User: The target is a DUF4406 domain-containing protein from Erysipelotrichales.

Target sequence: MKVYISQPYAFKSDEEIVKVREDIIKQLHAYLKDVEVLDSVIQKEQTFGLKQLSQSILVLSDADAIIFAPGWEKSRGCRIEHTIAEEFHIPIINLQKKD

Starting antibody Fv: VH: EVQLVQSGAEVKKPGSSVKVSCKASGYIFDQWSMSWVRQAPGQGLEWMGEIRISRGAAYYAQKFQGRVTITADESTSTAYMELSSLRSEDTAVYYCARAERSSSRYFAYWGQGTLVTVSS VL: NFMLTQPHSVSESPGKTVTISCTRSSGSIDDENVQWYQQRPGSAPTTVIYRGSKRPSGVPDRFSGSIDSSSNSASLTISGLKTEDEADYYCQSQAQFALEVVFGGGTKLTVL

Advisor: Every structure and outcome here is a model's prediction, and nothing has been measured.

User: Numbering each chain sequentially, what happens with arginine in place of heavy Ser102, glutamate in place of heavy Ser103 and aspartate in place of light Gly27?

Advisor: This variant scores far below the start, which remains the parent sequence. Heavy Ser102 normally hydrogen-bonds to the backbone of target Ala85 and Ile90, and both serines bond to target Glu86, while light Gly27 only grazes the target. The variant cannot be placed reliably. Crowding by arginine and repulsion between glutamates are plausible causes.

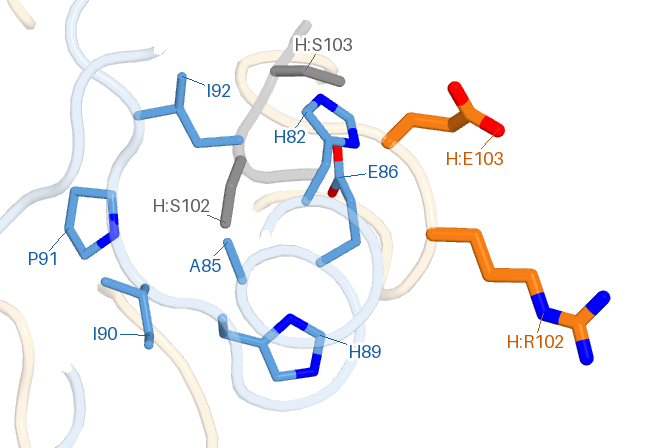
Heavy Arg102 and Glu103 are overlaid on the starting pose near target Ala85, Glu86 and Ile90, with old side chains gray, new ones orange and target residues blue. These views use one predicted model apiece and draw its polar contacts as dashes; the discussion ignores those that don't recur across predictions.

User: What about aspartate in place of light Gln96?

Advisor: It scores above the start and becomes the parent sequence. Both side chains rest against target Gln96, so the direct contact does not explain the gain. Elsewhere, heavy Ser102 shifts its packing from target Pro91 to Glu86, and heavy Ser103 picks up target Ile92.

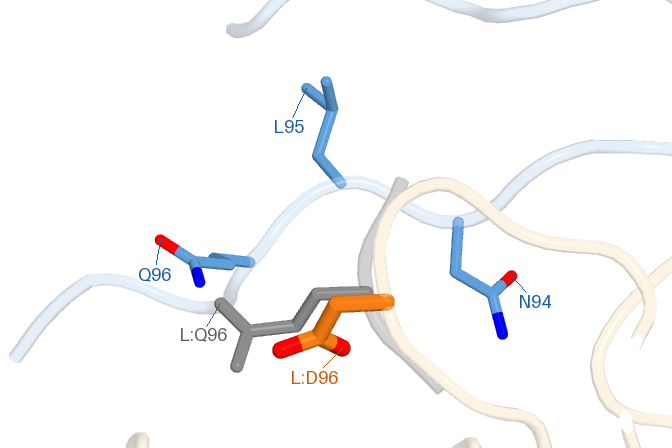
Aspartate replaces light Gln96 beside target Asn94, Leu95 and Gln96.

User: And tyrosine in place of heavy Trp32, glycine in place of heavy Arg101 and isoleucine in place of light Phe97?

Advisor: The score is about level, and the parent sequence stays. Tyrosine keeps the contact with target His89. Glycine gives up a salt bridge to target Glu86 but bonds to His89 through its backbone. Isoleucine retains target Tyr31 and Leu95, loses Gln27, Ile67 and Gln96, and reaches Leu32 and Ile93. The antibody shifts position, and its new contacts may offset the lost ones.

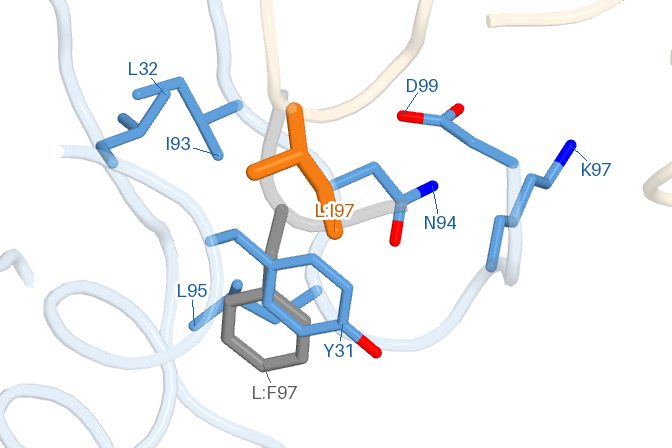
Isoleucine replaces light Phe97 among target Tyr31, Leu32, Ile93 and Leu95.

User: How does the heavy chain take aspartate in place of Gln31, tyrosine in place of Trp32 and glutamine in place of Arg52?

Advisor: By the score, this variant is far inferior to the parent sequence. Heavy Arg52 bonds to the backbone of target Ala63 and lies against Ile90, whereas glutamine meets only Pro91. The aspartate gains a backbone hydrogen bond to target His89, which the tyrosine also touches. Losing arginine's reach may matter, but the substitutions are not separated.

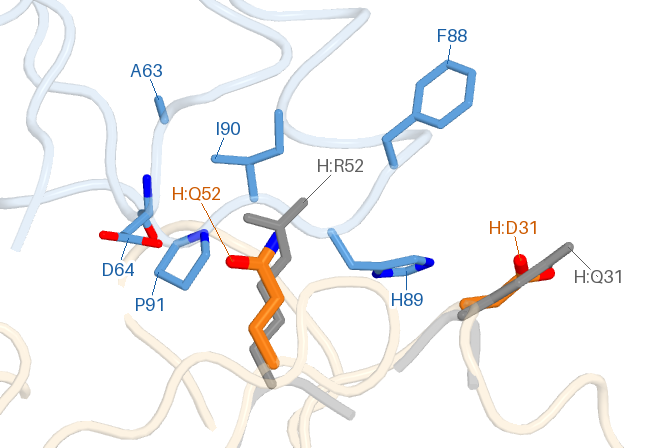
Heavy Gln52 and Asp31 replace arginine and glutamine near target Ala63, His89, Ile90 and Pro91.

User: What does phenylalanine in place of heavy Ala57 do?

Advisor: It is superior by the score and is carried forward. Alanine has no consistent contact in the parent sequence, while the ring reaches target Met1 and Asp64, probably covering unused surface. Nearby, heavy Arg55 gains a salt bridge to target Asp62 and a hydrogen bond to the Ala63 backbone.

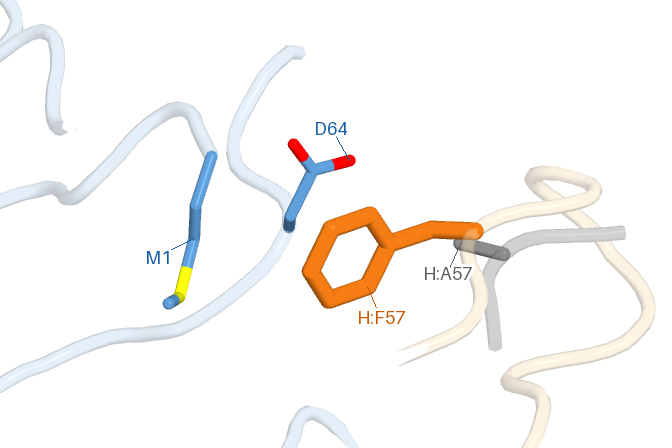
Phenylalanine replaces heavy Ala57 next to target Met1 and Asp64.

User: Suppose there is valine in place of heavy Arg52, isoleucine in place of heavy Tyr59 and asparagine in place of light Phe97?

Advisor: That scores far below the parent sequence. Before the change, heavy Arg52 contacts target Ala63, Ile90 and Pro91, heavy Tyr59 covers target Met1 and Leu32, and light Phe97 nestles among target Tyr31, Ile67 and Leu95. No dependable arrangement emerges afterward. Shrinking three side chains at once probably removes too much nonpolar packing.

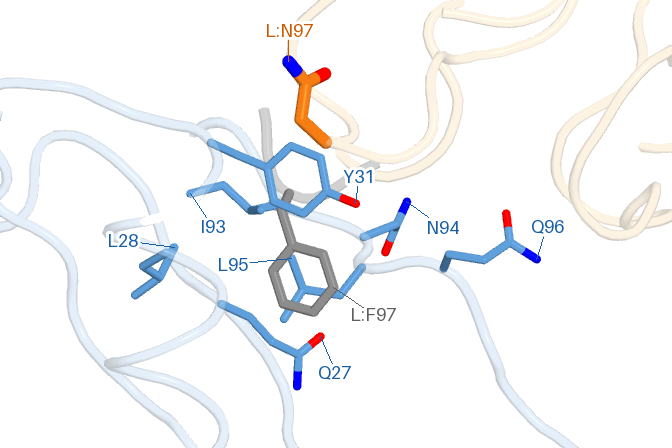
Asparagine replaces light Phe97 near target Gln27, Tyr31 and Leu95.

User: What about leucine in place of heavy Ser54?

Advisor: The variant is inferior by the score and is dropped. Neither residue holds a contact with the target, but neighboring heavy Arg55 loses its salt bridge to target Asp62, suggesting an indirect effect through the loop.

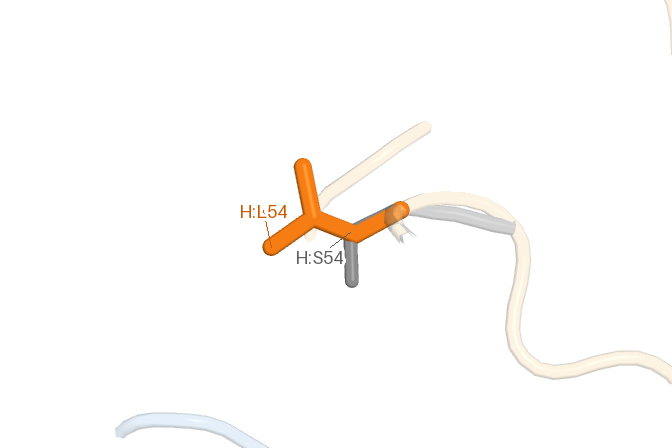
Leucine replaces heavy Ser54, with no target residue close enough to show.

User: And leucine in place of heavy Arg55 itself?

Advisor: This scores below the parent sequence. Arginine forms salt bridges with target Asp62 and Asp64 and hydrogen bonds to the backbone of Asp62 and Ala63. Leucine can do neither and merely brushes Ala63 and Asp64. This acidic patch appears to suit arginine, despite the positive charge of nearby target Lys2.

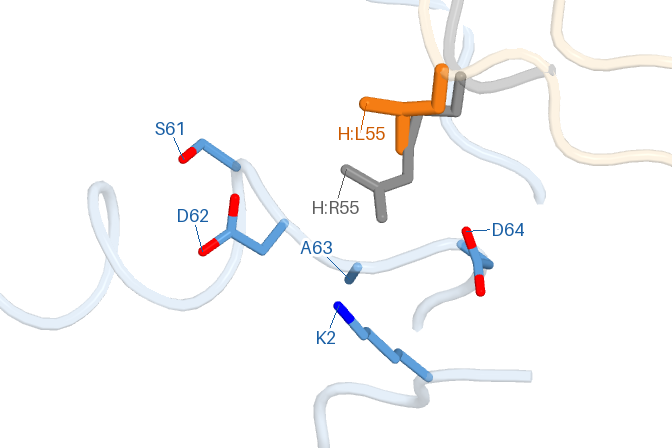
Leucine replaces heavy Arg55 beside target Lys2, Asp62, Ala63 and Asp64.

User: What comes of phenylalanine in place of heavy Arg52, methionine in place of heavy Phe57 and serine in place of light Ala98?

Advisor: Together they score above the parent sequence, and all three are kept. Heavy Phe52 lies against target Pro91, giving up arginine's contacts with Ala63 and Ile90. Methionine keeps target Asp64 but not Met1, and serine stays as peripheral as alanine. Heavy Arg55 moves away from target Lys2 and Asp62 toward Ser61 and Ile90, while heavy Ser104 gains a hydrogen bond to target Asn94. Aromatic rings often pair well with proline, but no single substitution can take the credit.

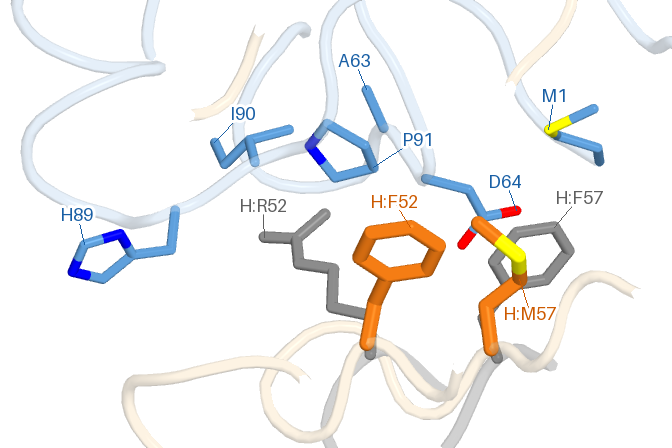
Heavy Phe52 and Met57 replace arginine and phenylalanine near target Met1, Asp64 and Pro91.

User: What if the heavy chain has arginine in place of Phe52, leucine in place of Met57 and leucine in place of Arg101?

Advisor: It scores below the new parent sequence. Arginine bonds to the backbone of target Ala63 and Asp64, and each leucine keeps roughly its predecessor's contact. However, heavy Arg55 loses packing against target Asp64 and Ile90, and heavy Ser104 loses its bond to target Asn94. Those losses may outweigh the added polar contacts.

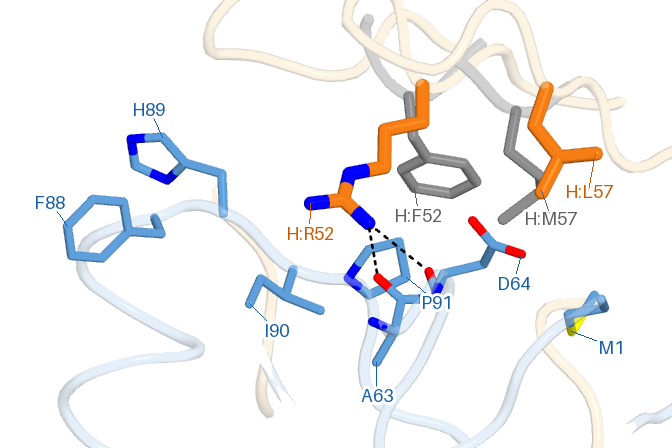
Heavy Arg52 and Leu57 replace phenylalanine and methionine near target Ala63, Asp64 and Pro91.

User: How does tyrosine in place of light Leu99 fare?

Advisor: It is far inferior by the score, so leucine stays. Tyrosine keeps leucine's contacts with target Pro91 and Ile93 and adds Ala65. Meanwhile, heavy Arg55 loses contacts with target Ser61 and Asp64, and heavy Tyr59 leaves target Leu32. The larger ring may be displacing the heavy chain.

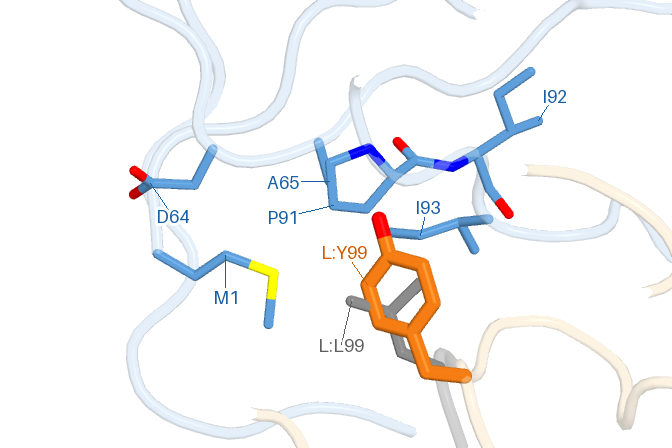
Tyrosine replaces light Leu99 among target Ala65, Pro91 and Ile93.

User: What about tyrosine in place of Trp32, threonine in place of Phe52 and serine in place of Arg101, all heavy?

Advisor: This combination scores far below the parent sequence. Tyrosine still meets target His89, threonine still meets Pro91, and serine adds a hydrogen bond to Glu86. Contacts with target Asp64, Asn94 and Leu95 are lost elsewhere. Threonine may be too small, which would fit the glutamine and valine variants at heavy position 52, though each carries other substitutions.

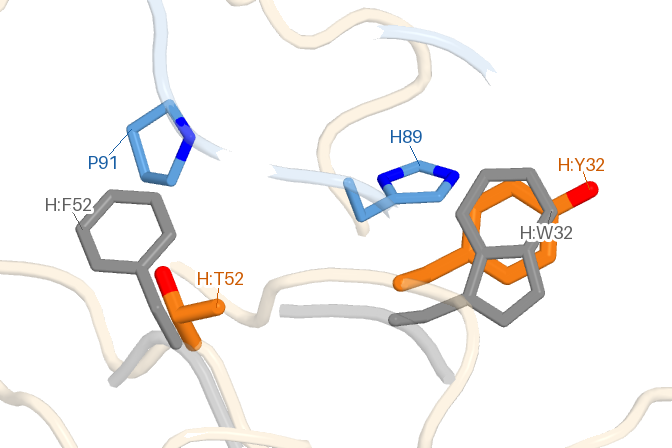
Heavy Thr52 and Tyr32 replace phenylalanine and tryptophan beside target Pro91 and His89.

User: And alanine in place of light Asp96?

Advisor: By the score, alanine is inferior, and aspartate is retained. Alanine touches target Gln96 but no longer Leu95, and heavy Ser102 loses its backbone bond with target Ile92. Since aspartate outscores both glutamine and alanine, its charge may suit nearby target Lys97, although no salt bridge is predicted.

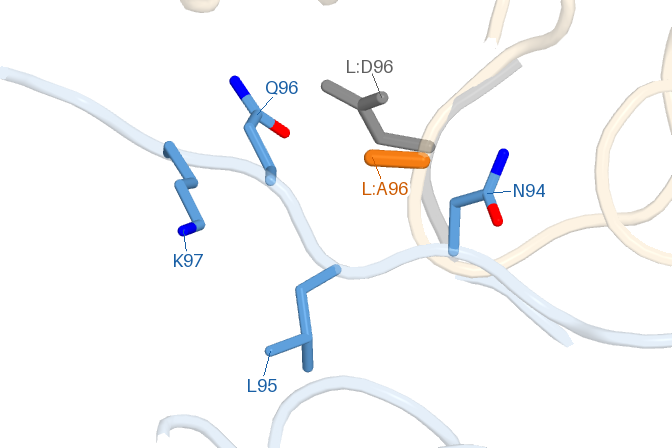
Alanine replaces light Asp96 near target Leu95, Gln96 and Lys97.

User: What happens with glycine in place of heavy Ser103?

Advisor: It scores about the same, leaving the parent sequence unchanged. Serine hydrogen-bonds to target Glu86 and rests on Ile92, while glycine hardly reaches either. Those contacts seem to contribute little.

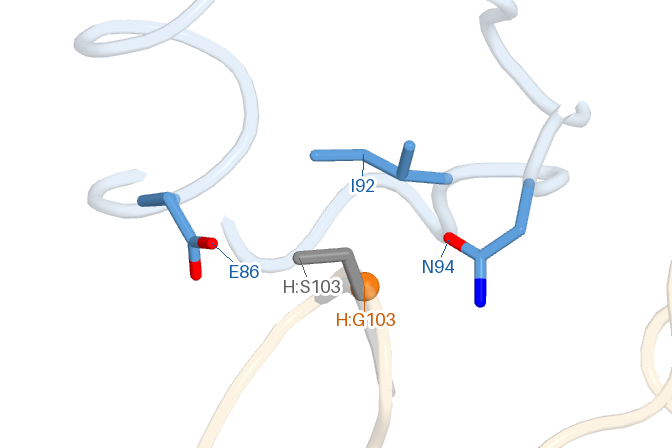
Glycine replaces heavy Ser103 near target Glu86, Ile92 and Asn94.

User: And glycine in place of heavy Ala108?

Advisor: The variant roughly ties with the parent sequence and is not adopted. Neither residue makes a lasting target contact, so the methyl group appears dispensable.

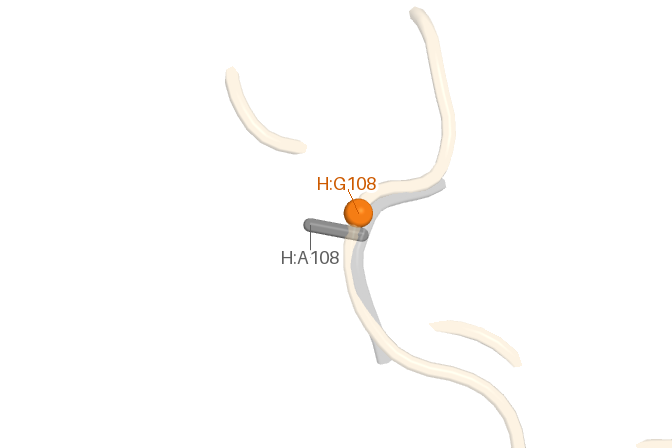
Glycine replaces heavy Ala108, with no target residue near enough to draw.

User: Which design scores best overall?

Advisor: The one with heavy Phe52 and Met57 and light Asp96 and Ser98. It scores far above the start, and its interface is predicted with confidence.

Its sequence: VH: EVQLVQSGAEVKKPGSSVKVSCKASGYIFDQWSMSWVRQAPGQGLEWMGEIFISRGMAYYAQKFQGRVTITADESTSTAYMELSSLRSEDTAVYYCARAERSSSRYFAYWGQGTLVTVSS VL: NFMLTQPHSVSESPGKTVTISCTRSSGSIDDENVQWYQQRPGSAPTTVIYRGSKRPSGVPDRFSGSIDSSSNSASLTISGLKTEDEADYYCQSQADFSLEVVFGGGTKLTVL

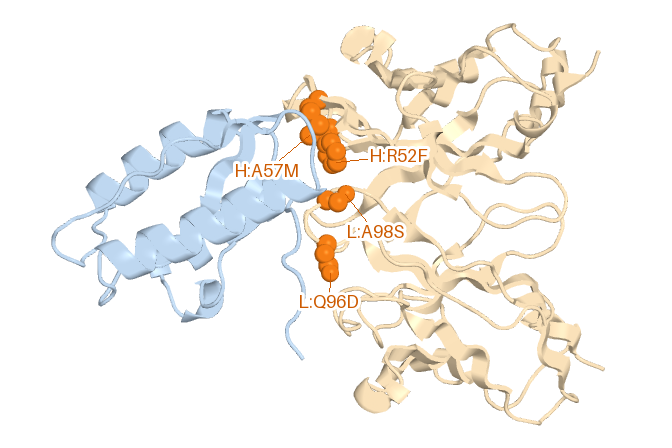
The whole complex shows the target in pale blue and the antibody in pale orange, with side chains that differ from the start as orange spheres.

User: What does this target want from a binder?

Advisor: In the heavy chain, the predictions favor arginine at 55 for the acidic patch around target Asp64, and more bulk than alanine at 57. In the light chain, they favor aspartate at 96, and leucine over tyrosine at 99, against target Pro91 and Ile93. Single substitutions support each of these.

With less certainty, they favor aromatic rings at heavy 52 against target Pro91, heavy 32 against target His89, and heavy 59 against target Met1 and Leu32. They also point to a small hydrogen-bonding residue at heavy 102 along the target backbone, and a hydrophobic one at light 97 beside target Tyr31 and Leu95.

Glycine is tolerated at heavy 103 or 108. The predictions argue against leucine at heavy 54 or 55, and against combinations that shrink heavy 52 or put larger, charged side chains at heavy 102 and 103.